Target, co-chaperonin GroES from Planctomycetota: MATATKKKKAKSGTKLQPLGDRVVLQREESEDKTAGGILLPDAAQDKPARGTIVSVGDGRLLEDGTRSELQVKTGDHVIFSSYAGETFTVNDDELLLMREDDILAVIED

Starting nanobody: QLQLVESGGGLVQAGGSMRLSCAASRNVYLYSIGWHRQAPGKQRELVAKIFVSVIRYADSVKGRFTISRDNTKNTVYLQMNSLKVEDTAVYYCAAFNYADLAEYWGQGTQVTVSS

Predicted structure:
């Protein structure tokens, strides 16, 4: 019987907080890749991509000083333009940062 | 607040197989969760992890180890095949959550591969 008898205090080497109406998501892997990792151009370029929201910003600051709430939340499965957003790697995890406006739809399972 | 409990370690002969389990106290679908190992006198290294739908492996275990996740049981598995003496280490389950910048570790389970 192996137990985790101690809560391990979180250590964060990299803090990731989207600003404004930005969200962070992970792109779902495409089935269009070949064994060598070569993407099929016509299959990749025109299809919407899917992903899962893993962090959201605090909302866009409005002229009256309030914040607009985002329409997506952590855990949402979404569809977005396949070339939207900025890709980056943190802790060997590939992530996408984009504005909420780049998200086309929420998939409800 | 997240607890991780490893099981399945022990002694195995080279060329054999073993399956490790990591039971989480809550759903970990949105966590970057997986396995690290530390051999005596060596630094802890990533073995395999799953982050939502994407899986990564260390080069040294590709083709031999398979990570999987059962979200209904909040459990992550590491199937280890074709084990080598070099795989001998303490194996740790670890989870990272980017939404709250939290890192969680289990206590580890010993895997010993004998020739």
């Amino acid at each position: 019987m192996a137990t985790a008898t101690k809560k391990k205090k979180a250590k964060s080497g990299t803090k990731l907080q989207p600003l404004g109406d930005r969200v962070v998501l992970q792109r779902e892997e495409s089935e269009d890749k070949t064994a060598g990792g070569i993407l099929l151009p016509d299959a990749a370029q025109d299809k919407p991509a899917r992903g899962t929201i893993v962090s959201v910003g605090d909302g866009r600051l409005l002229e009256d000083g309030t914040r607009s709430e985002l329409q997506v939340k952590t855990g949402d499965h979404v569809i977005f333009s396949s070339y939207a957003g900025e890709t980056f790697t943190v802790n060997d995890d590939e992530l996408l940062l984009m504005r909420e406006d780049d998200i086309l739809a929420v998939i409800e399972d | 607040q997240l607890q991780l409990v490893e099981s399945g370690g022990g002694l195995v002969q080279a060329g054999g197989s073993m399956r490790l389990s990591c039971a989480a106290s809550r759903n970990v679908y949105l966590y970057s969760i997986g396995w690290h190992r530390q051999a005596p006198g060596k630094q802890r290294e990533l073995v395999a992890k799953i982050f939502v739908s994407v899986i990564r492996y260390a080069d040294s275990v590709k083709g031999r180890f398979t990570i999987s996740r059962d979200n209904t049981k909040n459990t992550v598995y590491l199937q280890m095949n074709s084990l080598k003496v070099e795989d001998t280490a303490v194996y740790y389950c670890a989870a990272f959550n980017y939404a709250d910048l939290a890192e969680y570790w289990g206590q580890g389970t010993q895997v010993t591969v004998s020739s």

All structures and outcomes here are model predictions, not experimental results.

## Variant 1

L30V+Y98D+L101I changes CDR1 and CDR3. Binder L30 rests on target T74 and G75, Y98 hydrogen-bonds to target V90 and D93, and L101 lies against target K15 and L16. The substitutions are predicted to make the binder less potent than the start, which remains the working design. No reliable pose emerges; aspartate at 98 may repel target D93.

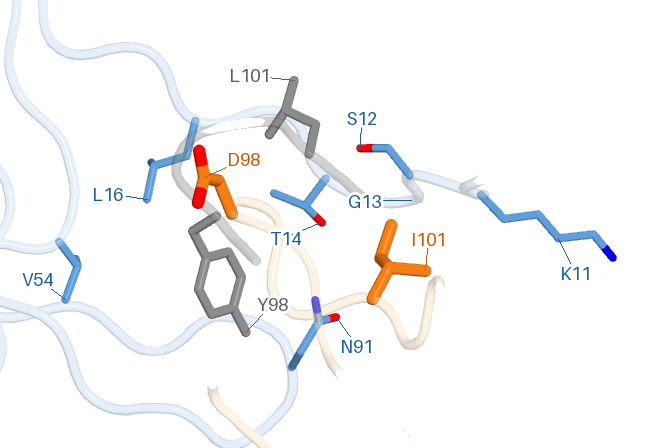
Y98D+L101I overlaid on the earlier pose near target T14, L16 and N91, with old side chains gray, new ones orange and target residues blue. Each close-up shows one of several predicted models, with close polar atoms joined by dashes; the description keeps to bonds found in a majority of the models.

## Variant 2

K49H+F51D+L101Y replaces binder L101 and two CDR2 residues: K49, salt-bridged to target D93, and F51, nestled against target Q26, V54, D93 and L95. Relative to the working design, predicted binding deteriorates. The pose is uncertain, but losing positive charge and adding an acid beside target D93 is plausibly costly.

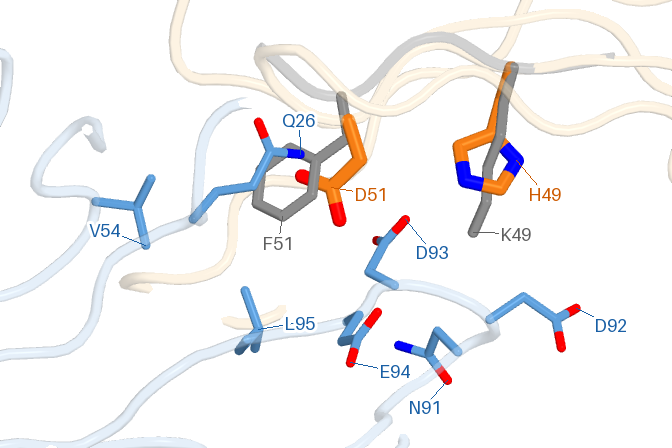
F51D+K49H overlaid on the earlier pose near target Q26, D92 and D93.

## Variant 3

In L30T+R56K+A99V, the old L30 touches target T74 and G75, R56 (CDR2) bonds to the target D92 backbone, and A99 (CDR3) grazes target V54 and S55. For predicted binding, the set is roughly neutral and is not kept. T30 still touches target T74, K56 preserves the bond, and V99 pairs backbones with target L16, suggesting some tolerance here.

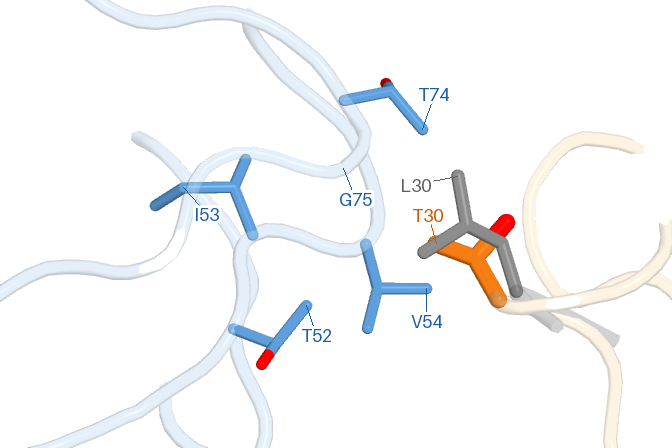
L30T beside target T74 and G75.

## Variant 4

Y29R+L30R+Y98W alters Y29 (CDR1), which brushes target T52, L30 on target T74, and Y98 on target D93. The variant is predicted to underperform the working design. It cannot be placed reliably; tryptophan's bulk and lack of a hydroxyl may contribute.

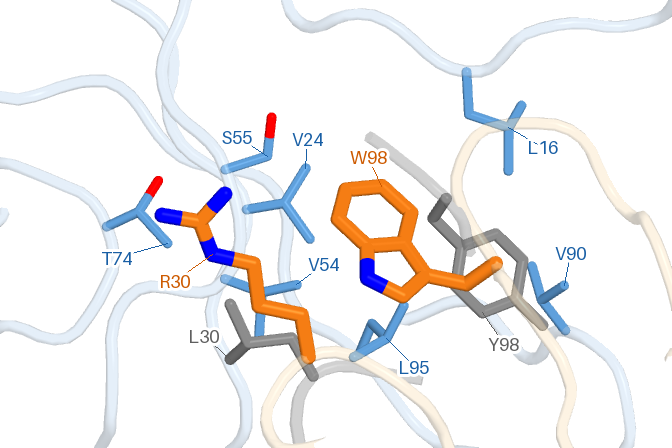
Y98W+L30R near target V54, T74 and V90.

## Variant 5

L30N+V52L+E103A replaces L30 on target T74 and G75, V52 (CDR2) on target T52, and E103 (CDR3), which scarcely reaches target A10. With these substitutions, predicted affinity falls. There is no dependable pose to explain why.

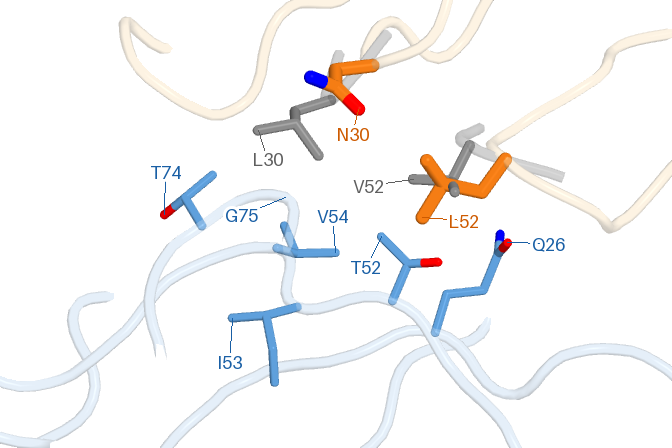
V52L+L30N near target T52, T74 and G75.

## Variant 6

V54R+A102N changes binder V54 (CDR2), lying against target Q26 and E29, and A102 (CDR3), grazing target A10. Carrying both, the binder is improved in predicted binding and becomes the working design. The pose shifts: R54 hydrogen-bonds to the target R27 backbone, and R56 gains a salt bridge to target D92. Binder N102 makes no lasting contact, so arginine near this acidic stretch is the likelier contributor, though it is not tested alone.

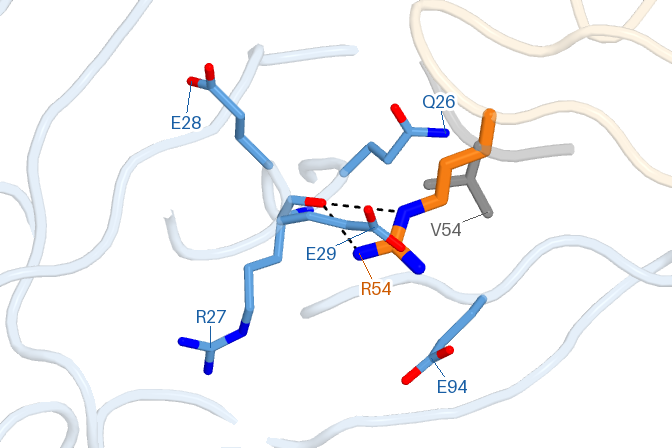
V54R beside target Q26, R27 and E29.

## Variant 7

R54T+F96Y+Y98K replaces R54, bonded to target R27, F96 (CDR3), skimming target T14 and N91, and Y98, bonded to target S55, V90 and D93. The set is predicted to render the binder far less potent than the working design. The pose is unresolved; threonine may lack arginine's reach, and lysine cannot supply tyrosine's flat ring.

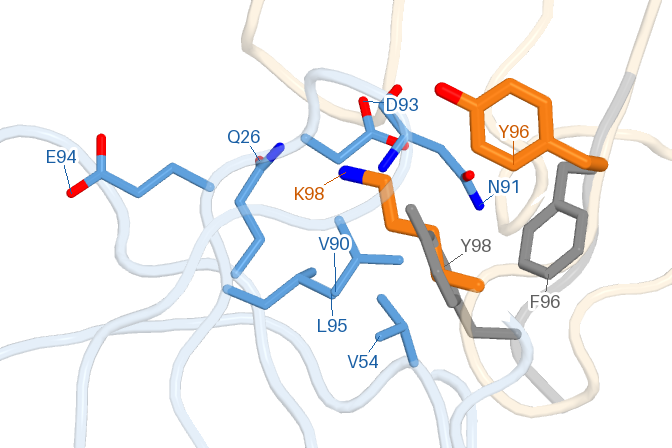
Y98K+F96Y overlaid on the earlier pose near target V90, N91 and D93.

## Variant 8

Before V52I+A99E+L101G, V52 contacts target Q26 and T52, A99 grazes target T74, and L101 covers target K15 and L16. Predicted binding improves greatly, making this the working design. I52 keeps the same partners, E99 hydrogen-bonds to target T74, and G101 pairs backbones with target G13. Binder Y98 now packs against target T14 and L16, with a backbone bond to the latter. Removing the leucine side chain may let CDR3 settle closer to this target loop.

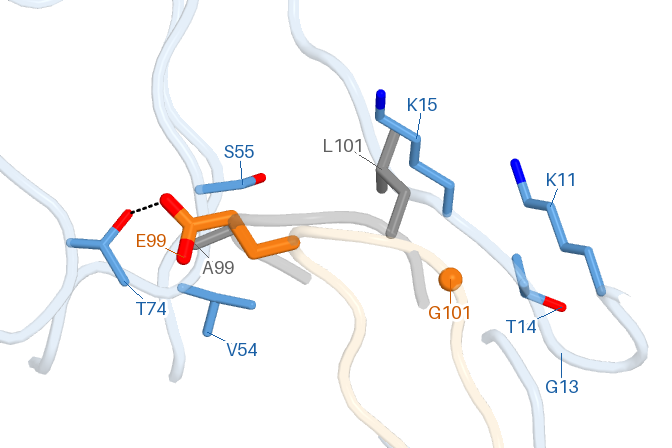
L101G+A99E near target G13, K15 and T74.

## Variant 9

S32Y+I52F enlarges S32 (CDR1), just reaching target D93, and I52, seated on target Q26 and T52. As far as predicted binding goes, the pair is strongly detrimental. Y32 bonds to target Q26, but binder F51 and S53 lose their backbone hydrogen bonds to that residue. The added rings probably crowd CDR2 out of position.

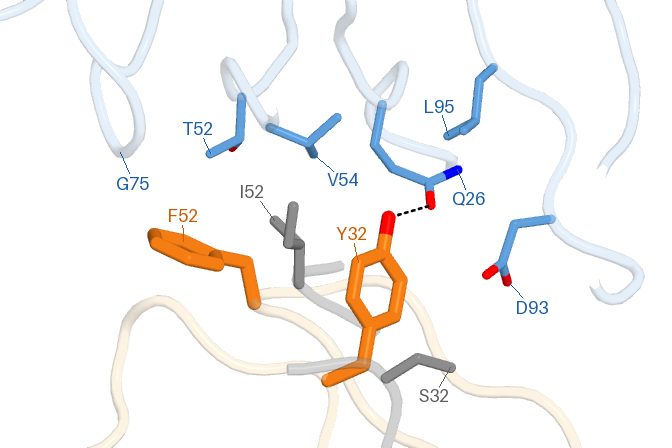
I52F+S32Y near target Q26, T52 and D93.

## Variant 10

L30F+S32Y+Y98Q changes L30 on target T74 and G75, S32 near target D93, and Y98, now spanning target T14, L16, V54, V90 and D93. In the model, the binder falls far short of the working design. The pose moves, with F30 reaching target T52 and Y32 bonding to target D93. Q98 lacks the bonds to target V90 and D93, and binder K49 loses its bridge to D93, pairing with target D92 instead. Disruption of this network is a likely cause.

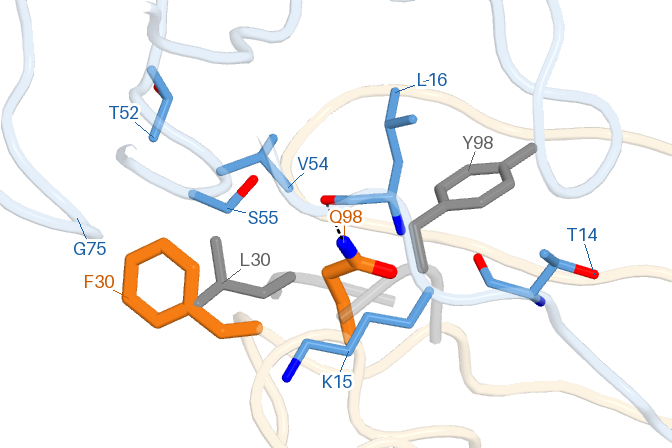
Y98Q+L30F near target L16, T52 and V54.

## Variant 11

I52S+Y98L replaces I52 on target Q26 and T52, and Y98 between target L16 and D93. Predicted affinity drops sharply. No trustworthy pose results, but serine offers less packing surface and leucine no side-chain hydrogen bond, and either could matter.

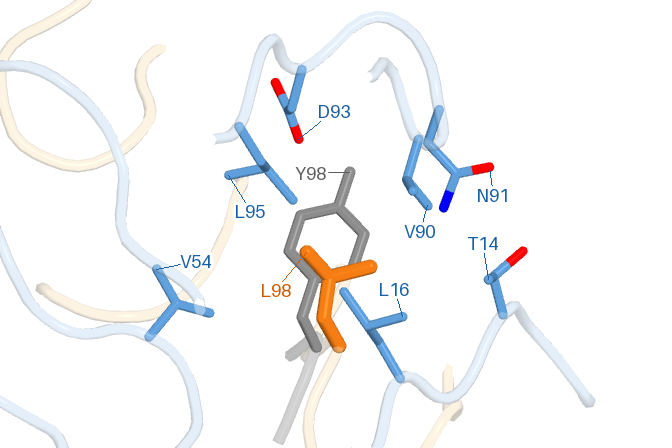
Y98L among target L16, V90 and D93.

## Variant 12

Y29D+S32G+R54K changes Y29 and S32, which skim target T52 and D93 respectively, and R54, bonded to target R27 and salt-bridged to target E29. The binder is essentially unchanged in predicted binding, and the working design stands. Binder D29 and G32 make no stable contacts. K54 keeps the bond to target R27 and touches target E29 without a salt bridge, suggesting that either long basic side chain serves.

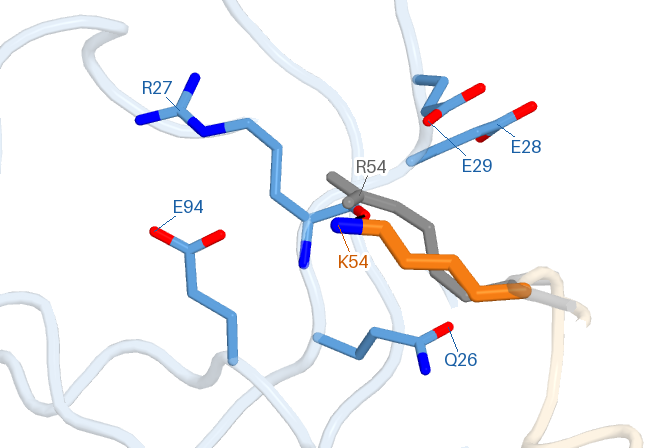
R54K beside target Q26, R27 and E29.

## Variant 13

K49D+Y98W+G101W replaces K49 and Y98, both engaging target D93, and G101, bonded to target G13. The substitutions are expected to leave the binder much less potent than the working design. Without a reliable pose, repulsion from target D92 and D93 and crowding by the tryptophans remain conjectures.

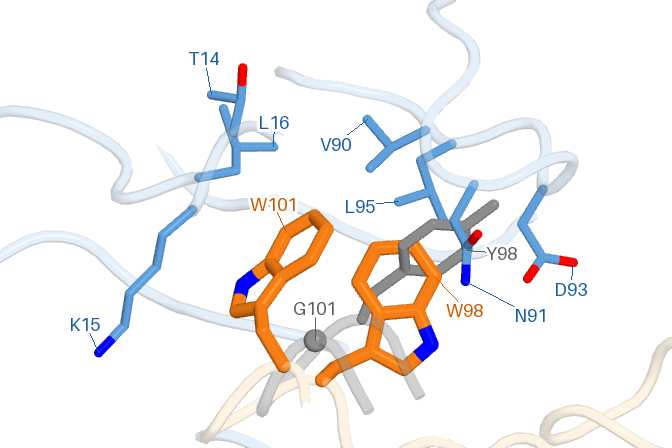
Y98W+G101W near target T14, L16 and D93.

## Variant 14

E99V+G101L alters E99, bonded to target T74, and G101, bonded to target G13. Against the working design, computed binding deteriorates severely. V99 pairs backbones with target L16 and L101 covers target T14 through L16, while Y98 loses its hold on target T14 and L16. Binder I52 is still present, so the gain in variant 8 probably depends on E99, G101 or both.

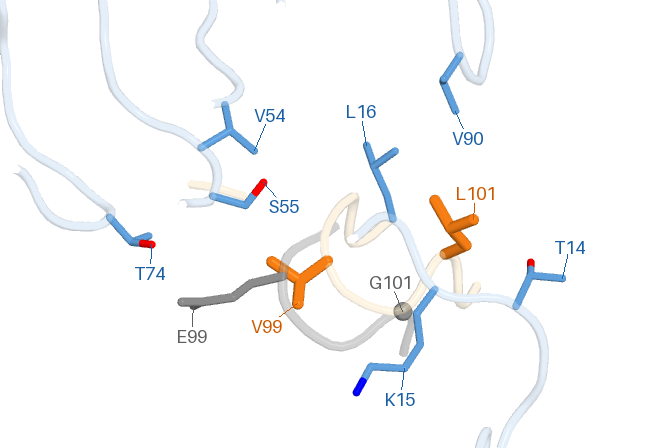
G101L+E99V near target T14, L16 and T74.

## Variant 15

D100E+N102Y changes CDR3 residues D100, grazing target K15, and N102, which has no steady partner. For modelled binding, the pair is about neutral and is not carried forward. E100 only brushes target K15, and Y102 target A10 and K11, consistent with peripheral positions.

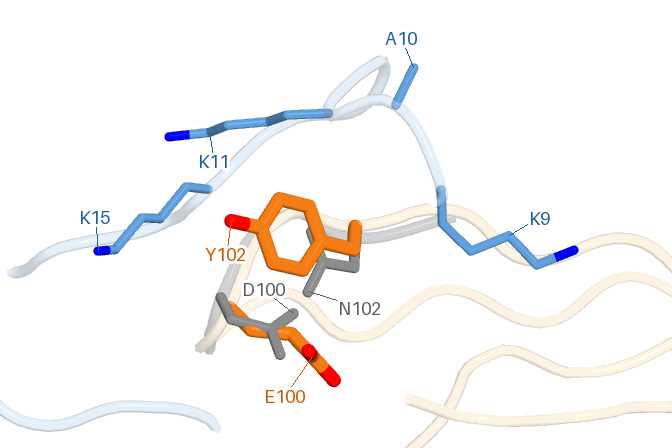
N102Y+D100E near target A10, K11 and K15.

## Variant 16

Y29N+R54W replaces Y29, at the edge of target T52, and R54, engaging target Q26, R27 and E29. The binder is predicted to underperform the working design. N29 has no steady contact. W54 keeps the bond to target R27 and reaches target E94, but cannot salt-bridge to target E29, and binder R56 loses its bridge to target D92. Since lysine is tolerated at 54, positive charge there may matter more than added surface.

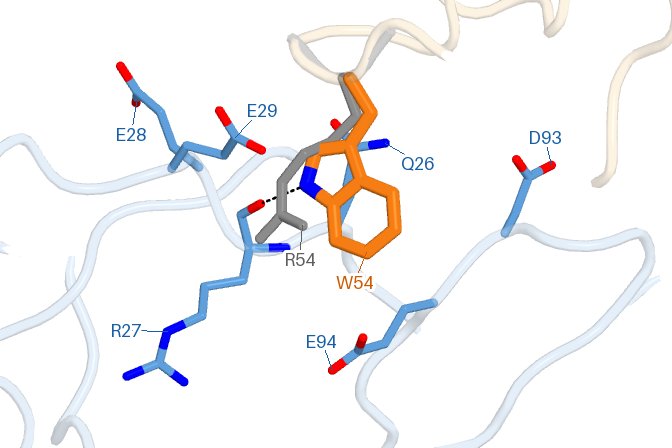
R54W beside target R27, E29 and E94.

## Resulting design

The best design is variant 8, carrying V52I+V54R+A99E+L101G+A102N. It is predicted to bind far better than the start, with moderate confidence in the modelled interface.

Sequence: QLQLVESGGGLVQAGGSMRLSCAASRNVYLYSIGWHRQAPGKQRELVAKIFISRIRYADSVKGRFTISRDNTKNTVYLQMNSLKVEDTAVYYCAAFNYEDGNEYWGQGTQVTVSS

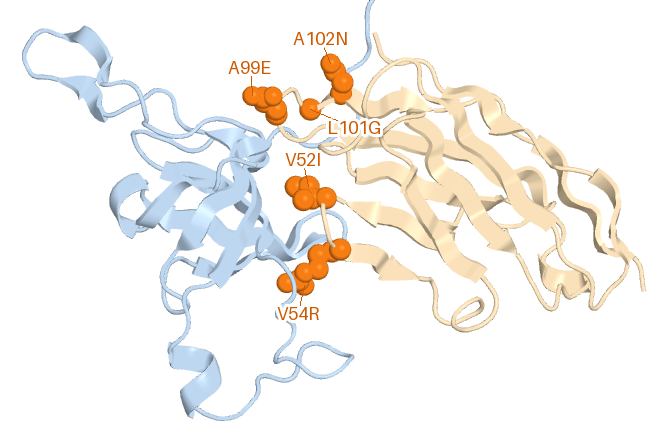
The whole complex, with the target pale blue, the binder pale orange and side chains that differ from the start as orange spheres.

## What the target favors

In CDR2, the predictions favor basic side chains facing the target's acids: K49 at target D93, and arginine or lysine at 54 and 56, near target E29 and D92. Alongside them, hydrophobic F51 and I52 cover target V54 and T52, while the binder backbone at 51 and 53 holds target Q26.

In CDR3, they favor tyrosine at 98, packing and hydrogen-bonding between target L16, V90 and D93. Every variant replacing it fares worse, though always with other substitutions present. Glutamate at 99 and glycine at 101 are favored together, bonding to target T74 and G13. Binder positions 29, 100 and 102 appear permissive.

The predictions disfavor combinations that place acids at binder positions 49, 51 or 98, aromatic bulk at 32 or 52, or a large side chain at 101. New contacts seem to help little when they displace the binder's hydrogen bonds to target Q26 or loosen Y98.